# Nanobody swaps against a Lachnospiraceae DUF3783 protein

The target is a DUF3783 domain-containing protein from Lachnospiraceae.

Target sequence: MKETILLFNITDRNTKLKLERILLPLKLRIRRIPVSQYGQTLAALCGLEEPADLPSESAVTPSFSDPMMIFAGLSEMTLDRVLTGLRAQQIRIPYKAILTPTNQHWTPEECFIEIKKEHEQMHGLNQ

Starting nanobody, numbered sequentially along the chain: EVQLVESGGGLVQPGGSLRLSCAASRFALSFPYMYWVRQAPGKGLEWVSEIDSDDGSTKYPDSVKGRFTISRDNAKNTLYLQMNSLRPEDTAVYYCAAGLNSSGYLLPSLGGYRGQGTLVTVSS

Here is the predicted structure of the unmutated complex.
């Protein structure tokens, strides 16, 4: 698969500009996912399967609003460059995941919920 | 290539101390978070420490706070867990881990990395 980064809810103009400066030189496929596509699986968003037909009404309200990044098929060298660049530019994206055989079947919201659930467990905020 | 190799486990009496070491590849050390997690027999994974790679801040659950200390030595590519005042309920396989989120290792489905583990047994 082509090396791909999915971006969700990255709306701050300064953050977008900083991300472009880090990511464009790496010649990755960068997808800024519109809310209308939040009903797709991560696999579909990465081009690993056919997109589903989605009703247009599902695109009105995002199911989550926090910034999230998904890294799909990145080499260790490329991922290291991304993570190092984020640190150097002081870009704080709190929710990130690497695409896996399991999570590729999740929607972006399912992925966000799983990350947030573990974050709450670490900080003593059990379910 | 991500490599995380734990060592220092063994048999210790209640109230004793152990220091675990984790030899980590340079790539593993570039991740924003490193952790120690444990798995007691028949139980799921439980976080016992986290270090933020950016500012060095550390976090612990109440079950180990005040007894366990995570630290890292970047010159030696090594993560440590100092365990004091050990109790029988601390018996577990302990794993060194690296991940993208504060809690991302507990779900291997999020793409975190962990080592093979080292067994700590706390028994009289």
């Amino acid at each position: 698969m082509k090396e791909t980064i999915l971006l969700f809810n990255i709306t701050d103009r300064n953050t977008k500009l900083k991300l472009e400066r880090i990511l464009l030189p790496l010649k990755l496929r960068i997808r800024r996912i519109p809310v209308s596509q939040y009903g797709q699986t991560l696999a579909a968003l990465c081009g690993l399967e056919e997109p589903a037909d989605l009703p247009s009404e599902s695109a009105v309200t995002p199911s989550f609003s926090d910034p999230m990044m998904i890294f799909a098929g990145l080499s260790e060298m490329t991922l290291d460059r991304v993570l190092t660049g984020l640190r150097a530019q002081q870009i704080r994206i709190p929710y990130k995941a690497i695409l896996t055989p399991t999570n590729q079947h999740w929607t972006p919201e399912e992925c966000f919920i799983e990350i947030k659930k573990e974050h709450e467990q670490m900080h003593g905020l059990n379910q | 290539e991500v490599q995380l190799v734990e060592s220092g486990g063994g048999l210790v009496q209640p109230g004793g101390s152990l220091r675990l070491s984790c030899a980590a590849s340079r790539f593993a050390l570039s991740f924003p978070y490193m952790y120690w997690v444990r798995q007691a027999p028949g139980k799921g994974l439980e976080w016992v420490s986290e270090i933020d790679s950016d500012d060095g801040s550390t976090k612990y659950p109440d079950s180990v706070k005040g007894r366990f200390t995570i630290s890292r030595d970047n010159a030696k590519n090594t993560l440590y867990l100092q365990m004091n005042s050990l109790r029988p309920e601390d018996t577990a396989v302990y794993y060194c881990a690296a991940g993208l989120n504060s809690s991302g290792y507990l779900l291997p489905s999020l793409g975190g990395y962990r080592g093979q583990g080292t067994l700590v047994t706390v028994s009289s």

All structures and binding outcomes here are computed predictions, and none has been measured.

## CDR3 and CDR2 near target E118 and R92

Candidate 1, with L107H in CDR3, should bind far less avidly than the starting design. Binder L107 rests against E118 on a target helix, whereas the histidine variant cannot be placed reliably. A polar ring may be a poor substitute for leucine against the glutamate's hydrocarbon stem. The swap is dropped.

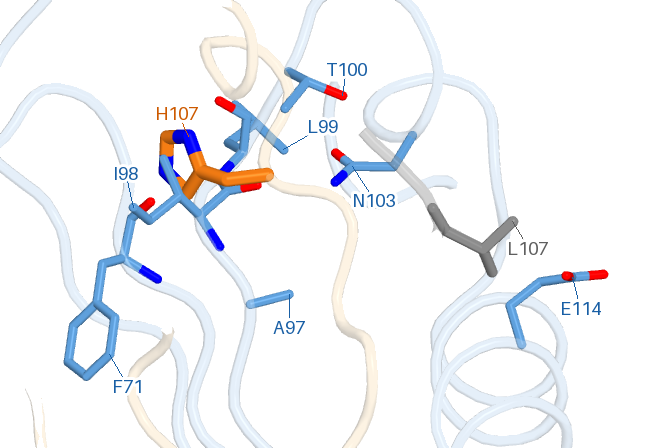
L107H laid onto the earlier pose near target I98, T100 and E114, with the old side chain gray, the new one orange and target residues blue. These views use one predicted model apiece and draw its polar contacts as dashes; only those that persist from model to model count as bonds in the text.

Candidate 2 pairs L106I with L107N, and the complex is predicted to form far less readily. Of these CDR3 leucines, L106 only grazes target E118 while L107 lies against it. The variant has no dependable pose. Losing nonpolar surface at 107 is a plausible cause, but the swaps cannot be separated, and neither stays.

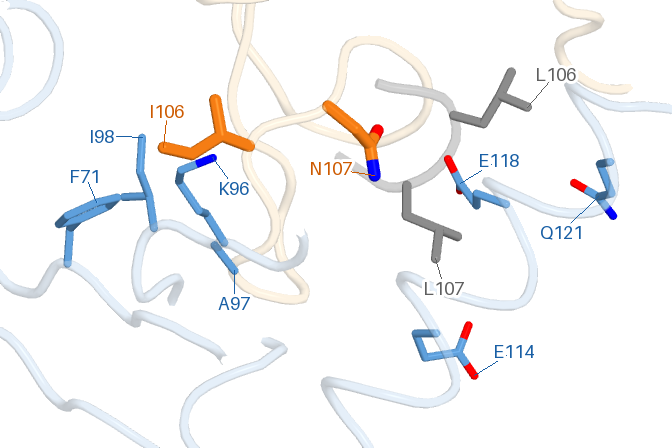
L106I and L107N laid onto the earlier pose, near target E114, E118 and Q121.

Candidate 3, carrying D52Y in CDR2 and L107H, shows a large loss of predicted affinity against the starting design. Binder D52 originally brushes target R92, and no trustworthy arrangement emerges after the swaps. Since L107H alone does similar damage, the tyrosine's effect is unknown. Both are discarded.

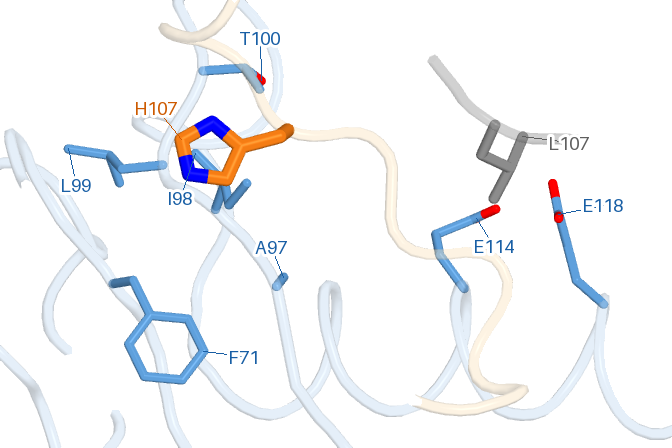
L107H from the paired variant, laid onto the earlier pose near target I98, E114 and E118.

## CDR3 along the target's helix and strands

Candidate 4 tests S103I, and the computed call is neutral. Serine lies against target E118, while isoleucine leans on neighboring H119. Elsewhere, binder F31 gains a backbone hydrogen bond to target R87, and binder Y33 a hydrogen bond to target R92. These bring no net benefit, so the starting design stands.

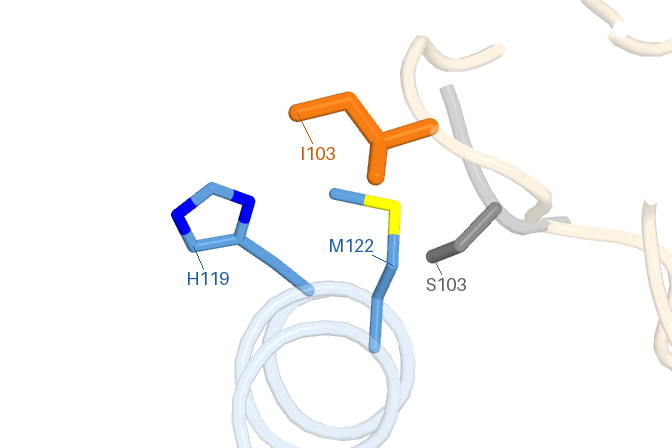
S103I beside target H119 and M122, with the old binder laid onto the new pose.

Candidate 5, L100D, has far lower predicted affinity. Binder L100 nestles among target F71, L83, K96, A97 and I98, a largely hydrophobic patch where strands meet a helix. With aspartate, no convincing complex appears, probably because burying a charge there costs its hydration and sacrifices the leucine's nonpolar fit. Leucine stays.

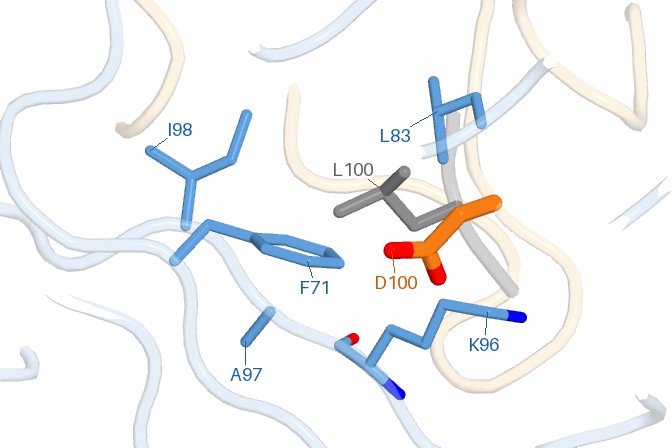
L100D laid onto the earlier pose among target F71, L83, K96, A97 and I98.

Candidate 6 makes the swap S103G, and the modelled verdict is stabilizing for binding. Where serine presses on target E118, glycine only skims E118, H119 and M122. Added contact does not explain the gain, but glycine may let the loop bend more comfortably beside the helix. This becomes the best design so far.

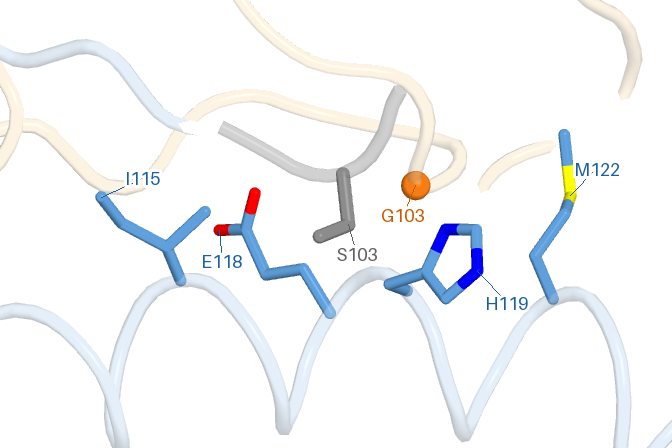
S103G beside target I115, E118, H119 and M122.

Candidate 7, with G103V, should bind less avidly than the best design so far. Valine reaches toward target I115, E118, H119 and H123, but its contacts are as faint as glycine's. Its branched side chain may restrict the backbone while offering little in return. Glycine stays.

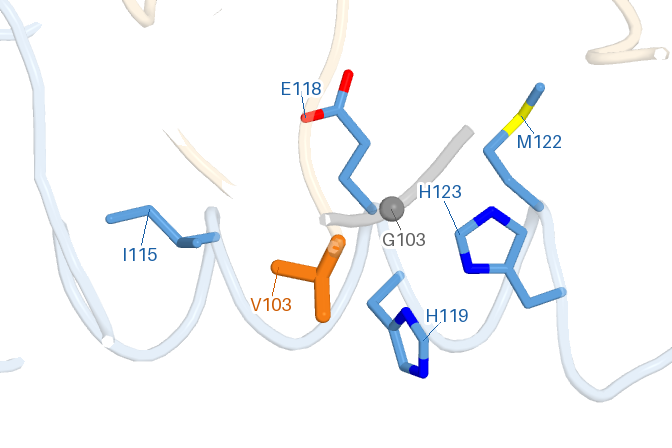
G103V beside target I115, E118, H119, M122 and H123.

Candidate 8 introduces L107R, and the complex is expected to form about as readily. In the best design so far, L107 both lies against target E118 and makes a backbone hydrogen bond to it. Arginine preserves these and adds a salt bridge to target E114. Its long stem seems to stand in for leucine, while the cost of shedding water may cancel the bridge's benefit. The swap is not kept.

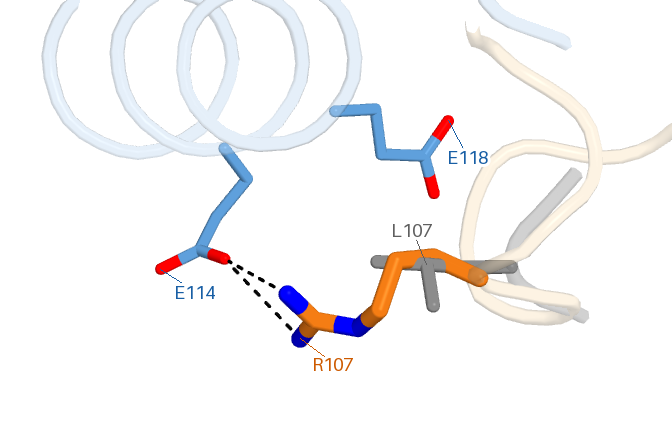
L107R beside target E114 and E118.

Candidate 9, carrying L107P, shows a loss of predicted affinity. Proline still meets target E118, but the backbone hydrogen bond disappears, as does the salt bridge from binder D54 to target R87. Proline's rigid ring and missing amide hydrogen could account for this, and leucine is retained.

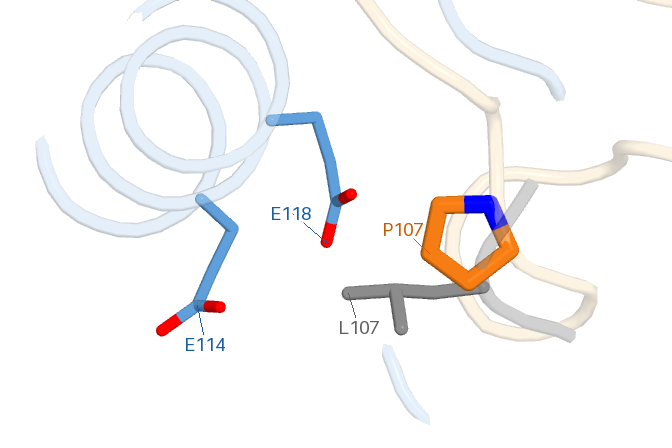
L107P beside target E114 and E118.

## The loops around target D80, R87 and I98

Candidate 10 combines S30Y in CDR1 with L110M in CDR3, and the computed call is strongly unfavorable. Tyrosine keeps the backbone hydrogen bond to target R87 but replaces serine's hydrogen bond to target D80 with simple contact. Methionine preserves leucine's backbone pairing with target I98 and its contact with I115, and also reaches W106 and E114. Binder L100 gains a backbone hydrogen bond to target K96. The pair alone cannot show which swap outweighs these additions, and both are dropped.

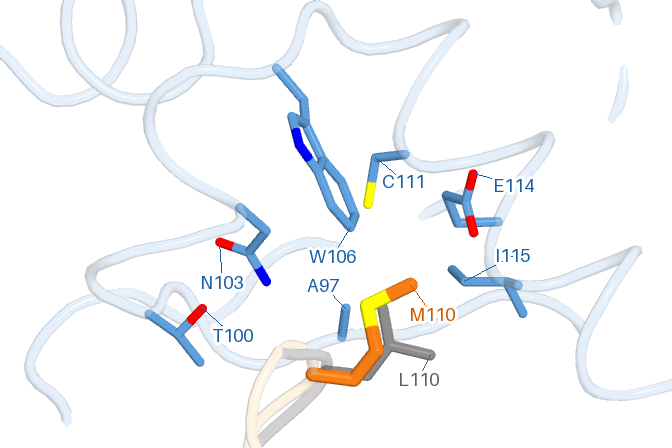
L110M among target A97, W106, E114 and I115.

Candidate 11, with S53Y in CDR2 and P108Y in CDR3, has higher predicted affinity. Binder S53 hardly reaches target R87, whereas Y53 settles against it, as aromatic rings often do with arginine. Position 108 goes from grazing target T100 to having no lasting partner.

Elsewhere, binder Q3 takes over from E1 in hydrogen bonding to target E76, binder S30 and F31 gain contact with target D80 and I98 respectively, and binder S109 leaves target T102. Y53 offers the more direct explanation, but neither swap is tested alone. Both join G103 in the best design so far.

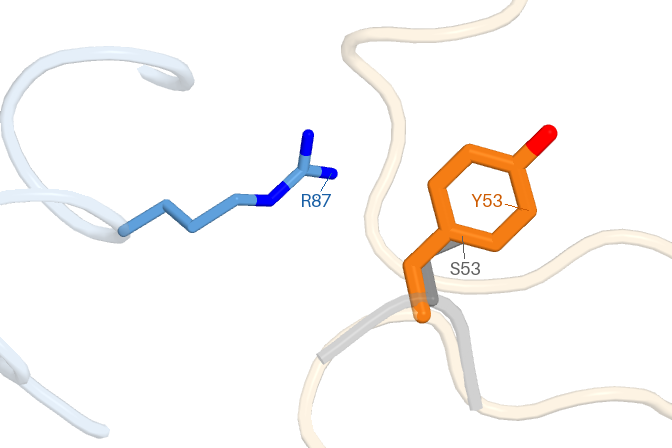
S53Y beside target R87.

## CDR1 and CDR3 against the target's helices

Candidate 12 makes the CDR3 swap Y105V, and the modelled verdict is neutral. Tyrosine has no persistent target contact, and valine merely brushes target E118. Binder E1 and V2 replace Q3 in hydrogen bonding to target E76, and binder K59 loses touch with target M122. The ring at 105 seems dispensable, but the swap is not carried forward.

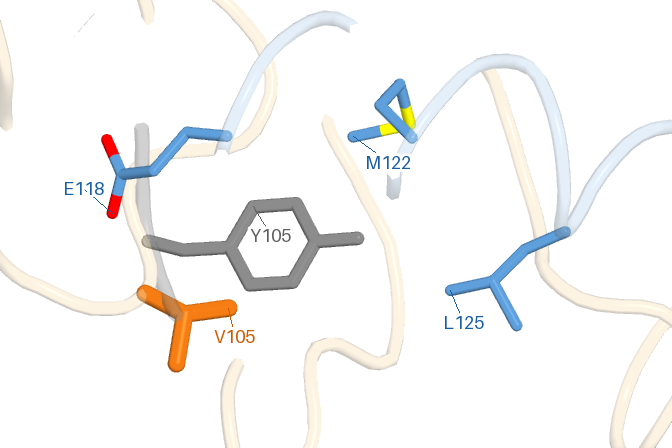
Y105V near target E118, M122 and L125.

Candidate 13, with S30F, should bind far less avidly than the best design so far. Phenylalanine still meets target D80 but loses the backbone hydrogen bond to R87. Next door, binder F31 loses its own backbone bond to target R87 and its contact with L83. The bulky ring probably displaces CDR1 from the helix, so serine stays.

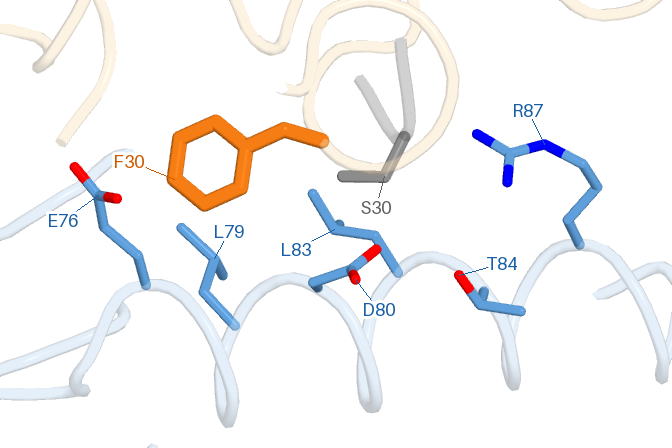
S30F beside target D80, L83, T84 and R87.

Candidate 14 pairs G103S with L107G, and the complex is predicted to form far less readily. Serine turns a faint contact with target E118 into a hydrogen bond, while position 107 gives up what is by now only a light touch on that residue. The binder shifts, with F31 losing its hold on target R87 and I98, and Q3 its bond to target E76. Undoing S103G probably contributes, though the share due to L107G is unresolved. Neither is kept.

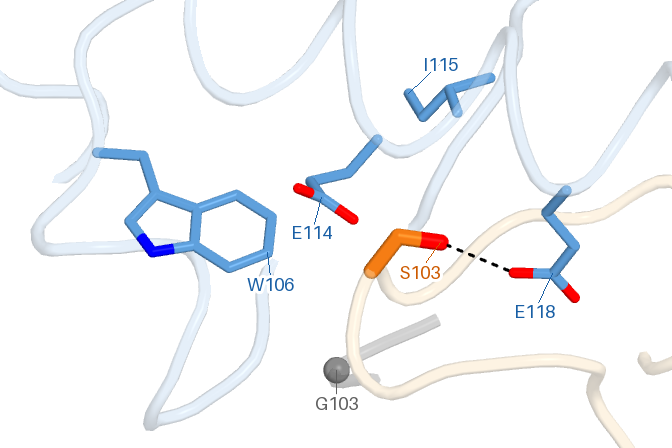
G103S near target E114, I115 and E118, with the old binder laid onto the new pose.

Candidate 15, carrying G103A, shows a loss of predicted affinity. Alanine makes fuller contact with target E118 and H119 than glycine does, yet binder S30 and F31 no longer rest on target D80 and I98. Even a methyl group here may change how the whole binder sits. Glycine stays.

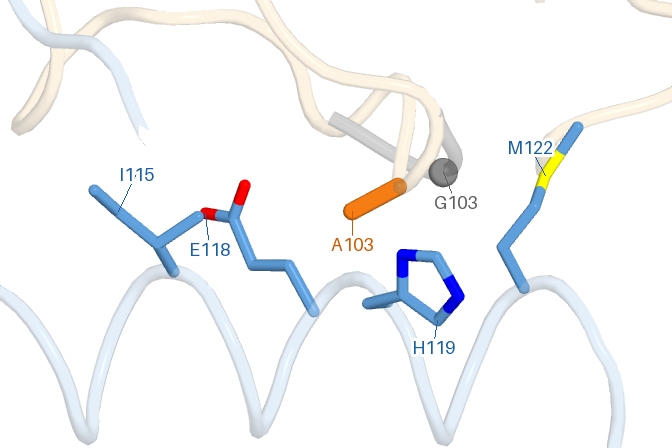
G103A beside target I115, E118, H119 and M122.

Candidate 16 combines L29W in CDR1 with L107H, and the computed call is unfavorable. Tryptophan only grazes target R87, as leucine does, while histidine loses the light contact with target E118. Binder F31 also leaves target I98. The earlier L107H result makes histidine the likelier cause, though the pair does not isolate it. Both are dropped.

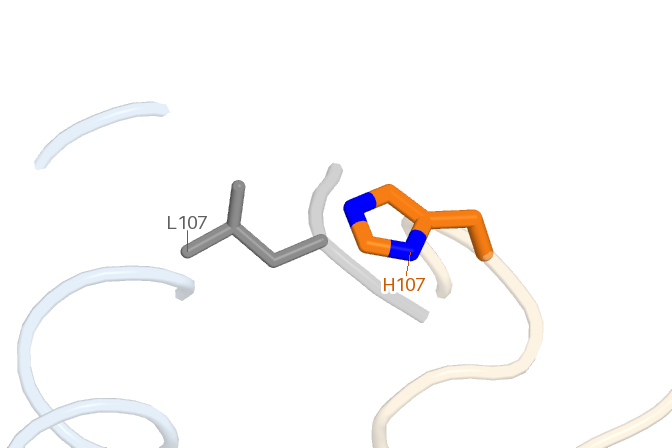
L107H with the old binder laid onto the new pose and no target residue close enough to draw.

Candidate 17, L107V, has predicted affinity similar to the best design so far. Valine gives up leucine's slight contact with target E118 at no apparent cost. In this design, position 107 may therefore matter more for loop shape than for direct contact. Leucine remains.

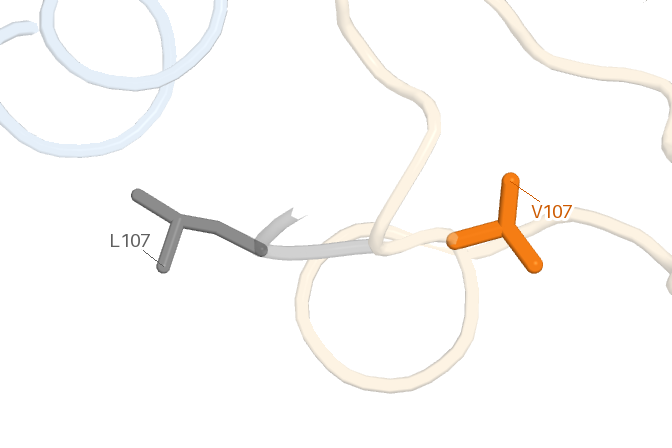
L107V with the old binder laid onto the new pose and no target residue near enough to show.

Candidate 18 makes the swap S30Y alone, and the modelled verdict is strongly destabilizing for binding. Tyrosine keeps serine's contact with target D80 and the backbone bond to R87, but binder F31 loses its bond to target R87 and its contact with I98. As with phenylalanine, bulk at 30 seems to unseat the neighboring residue. This could also explain candidate 10, leaving the effect of L110M unknown. Serine stays.

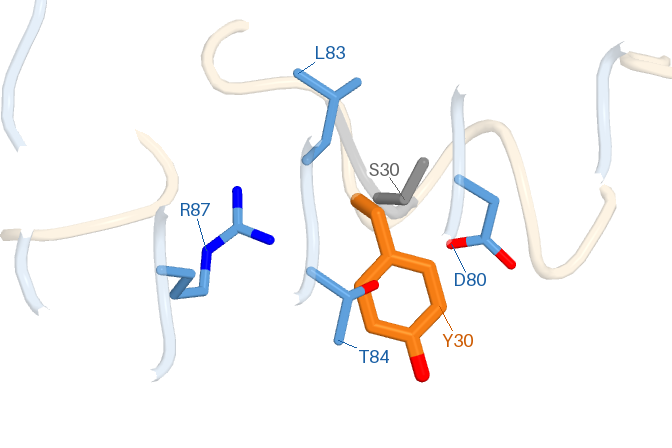
S30Y beside target D80, L83, T84 and R87.

## The whole interface

The best design overall is candidate 11, carrying S53Y, S103G and P108Y. It is predicted to bind far better than the starting design, with moderate confidence in the modelled interface.

Final sequence: EVQLVESGGGLVQPGGSLRLSCAASRFALSFPYMYWVRQAPGKGLEWVSEIDYDDGSTKYPDSVKGRFTISRDNAKNTLYLQMNSLRPEDTAVYYCAAGLNSGGYLLYSLGGYRGQGTLVTVSS

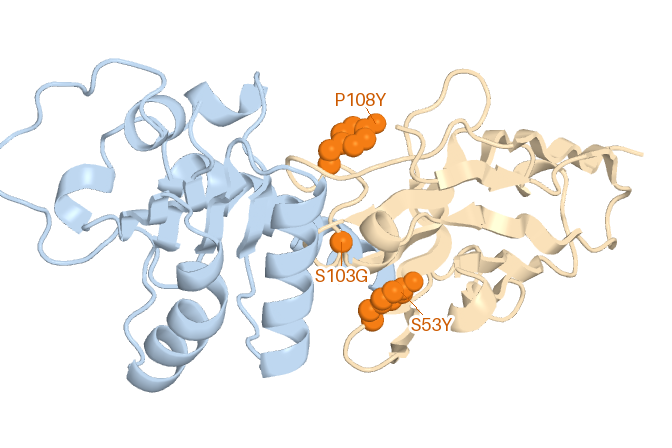
The final complex, with the target pale blue, the binder pale orange and the changes S53Y, S103G and P108Y as orange spheres.

The predictions favor a hydrophobic anchor at binder position 100, with leucine filling the patch around target F71, L83 and I98. Beside it, binder N101 and L110 hydrogen bond to the backbone of target K96 and I98, and both lean on target I115. In CDR1, aromatic F27 and F31 cover the target helix from E76 to R87, with a small serine between them at 30.

In CDR2, the favored design offers acidic D52 and D54 to target R92, while D54 and aromatic Y53 engage target R87. The benefit of Y53 is seen only together with Y108. Binder W47, E50 and K59 gather around target M122. Glycine is preferred at binder position 103, and 107 accepts leucine, valine or arginine.

The predictions argue against aspartate at binder position 100, aromatic rings at 30, any of the tested side chains at 103, and histidine or proline at 107. They favor keeping CDR1 and CDR3 seated together over adding local contacts that disturb either loop.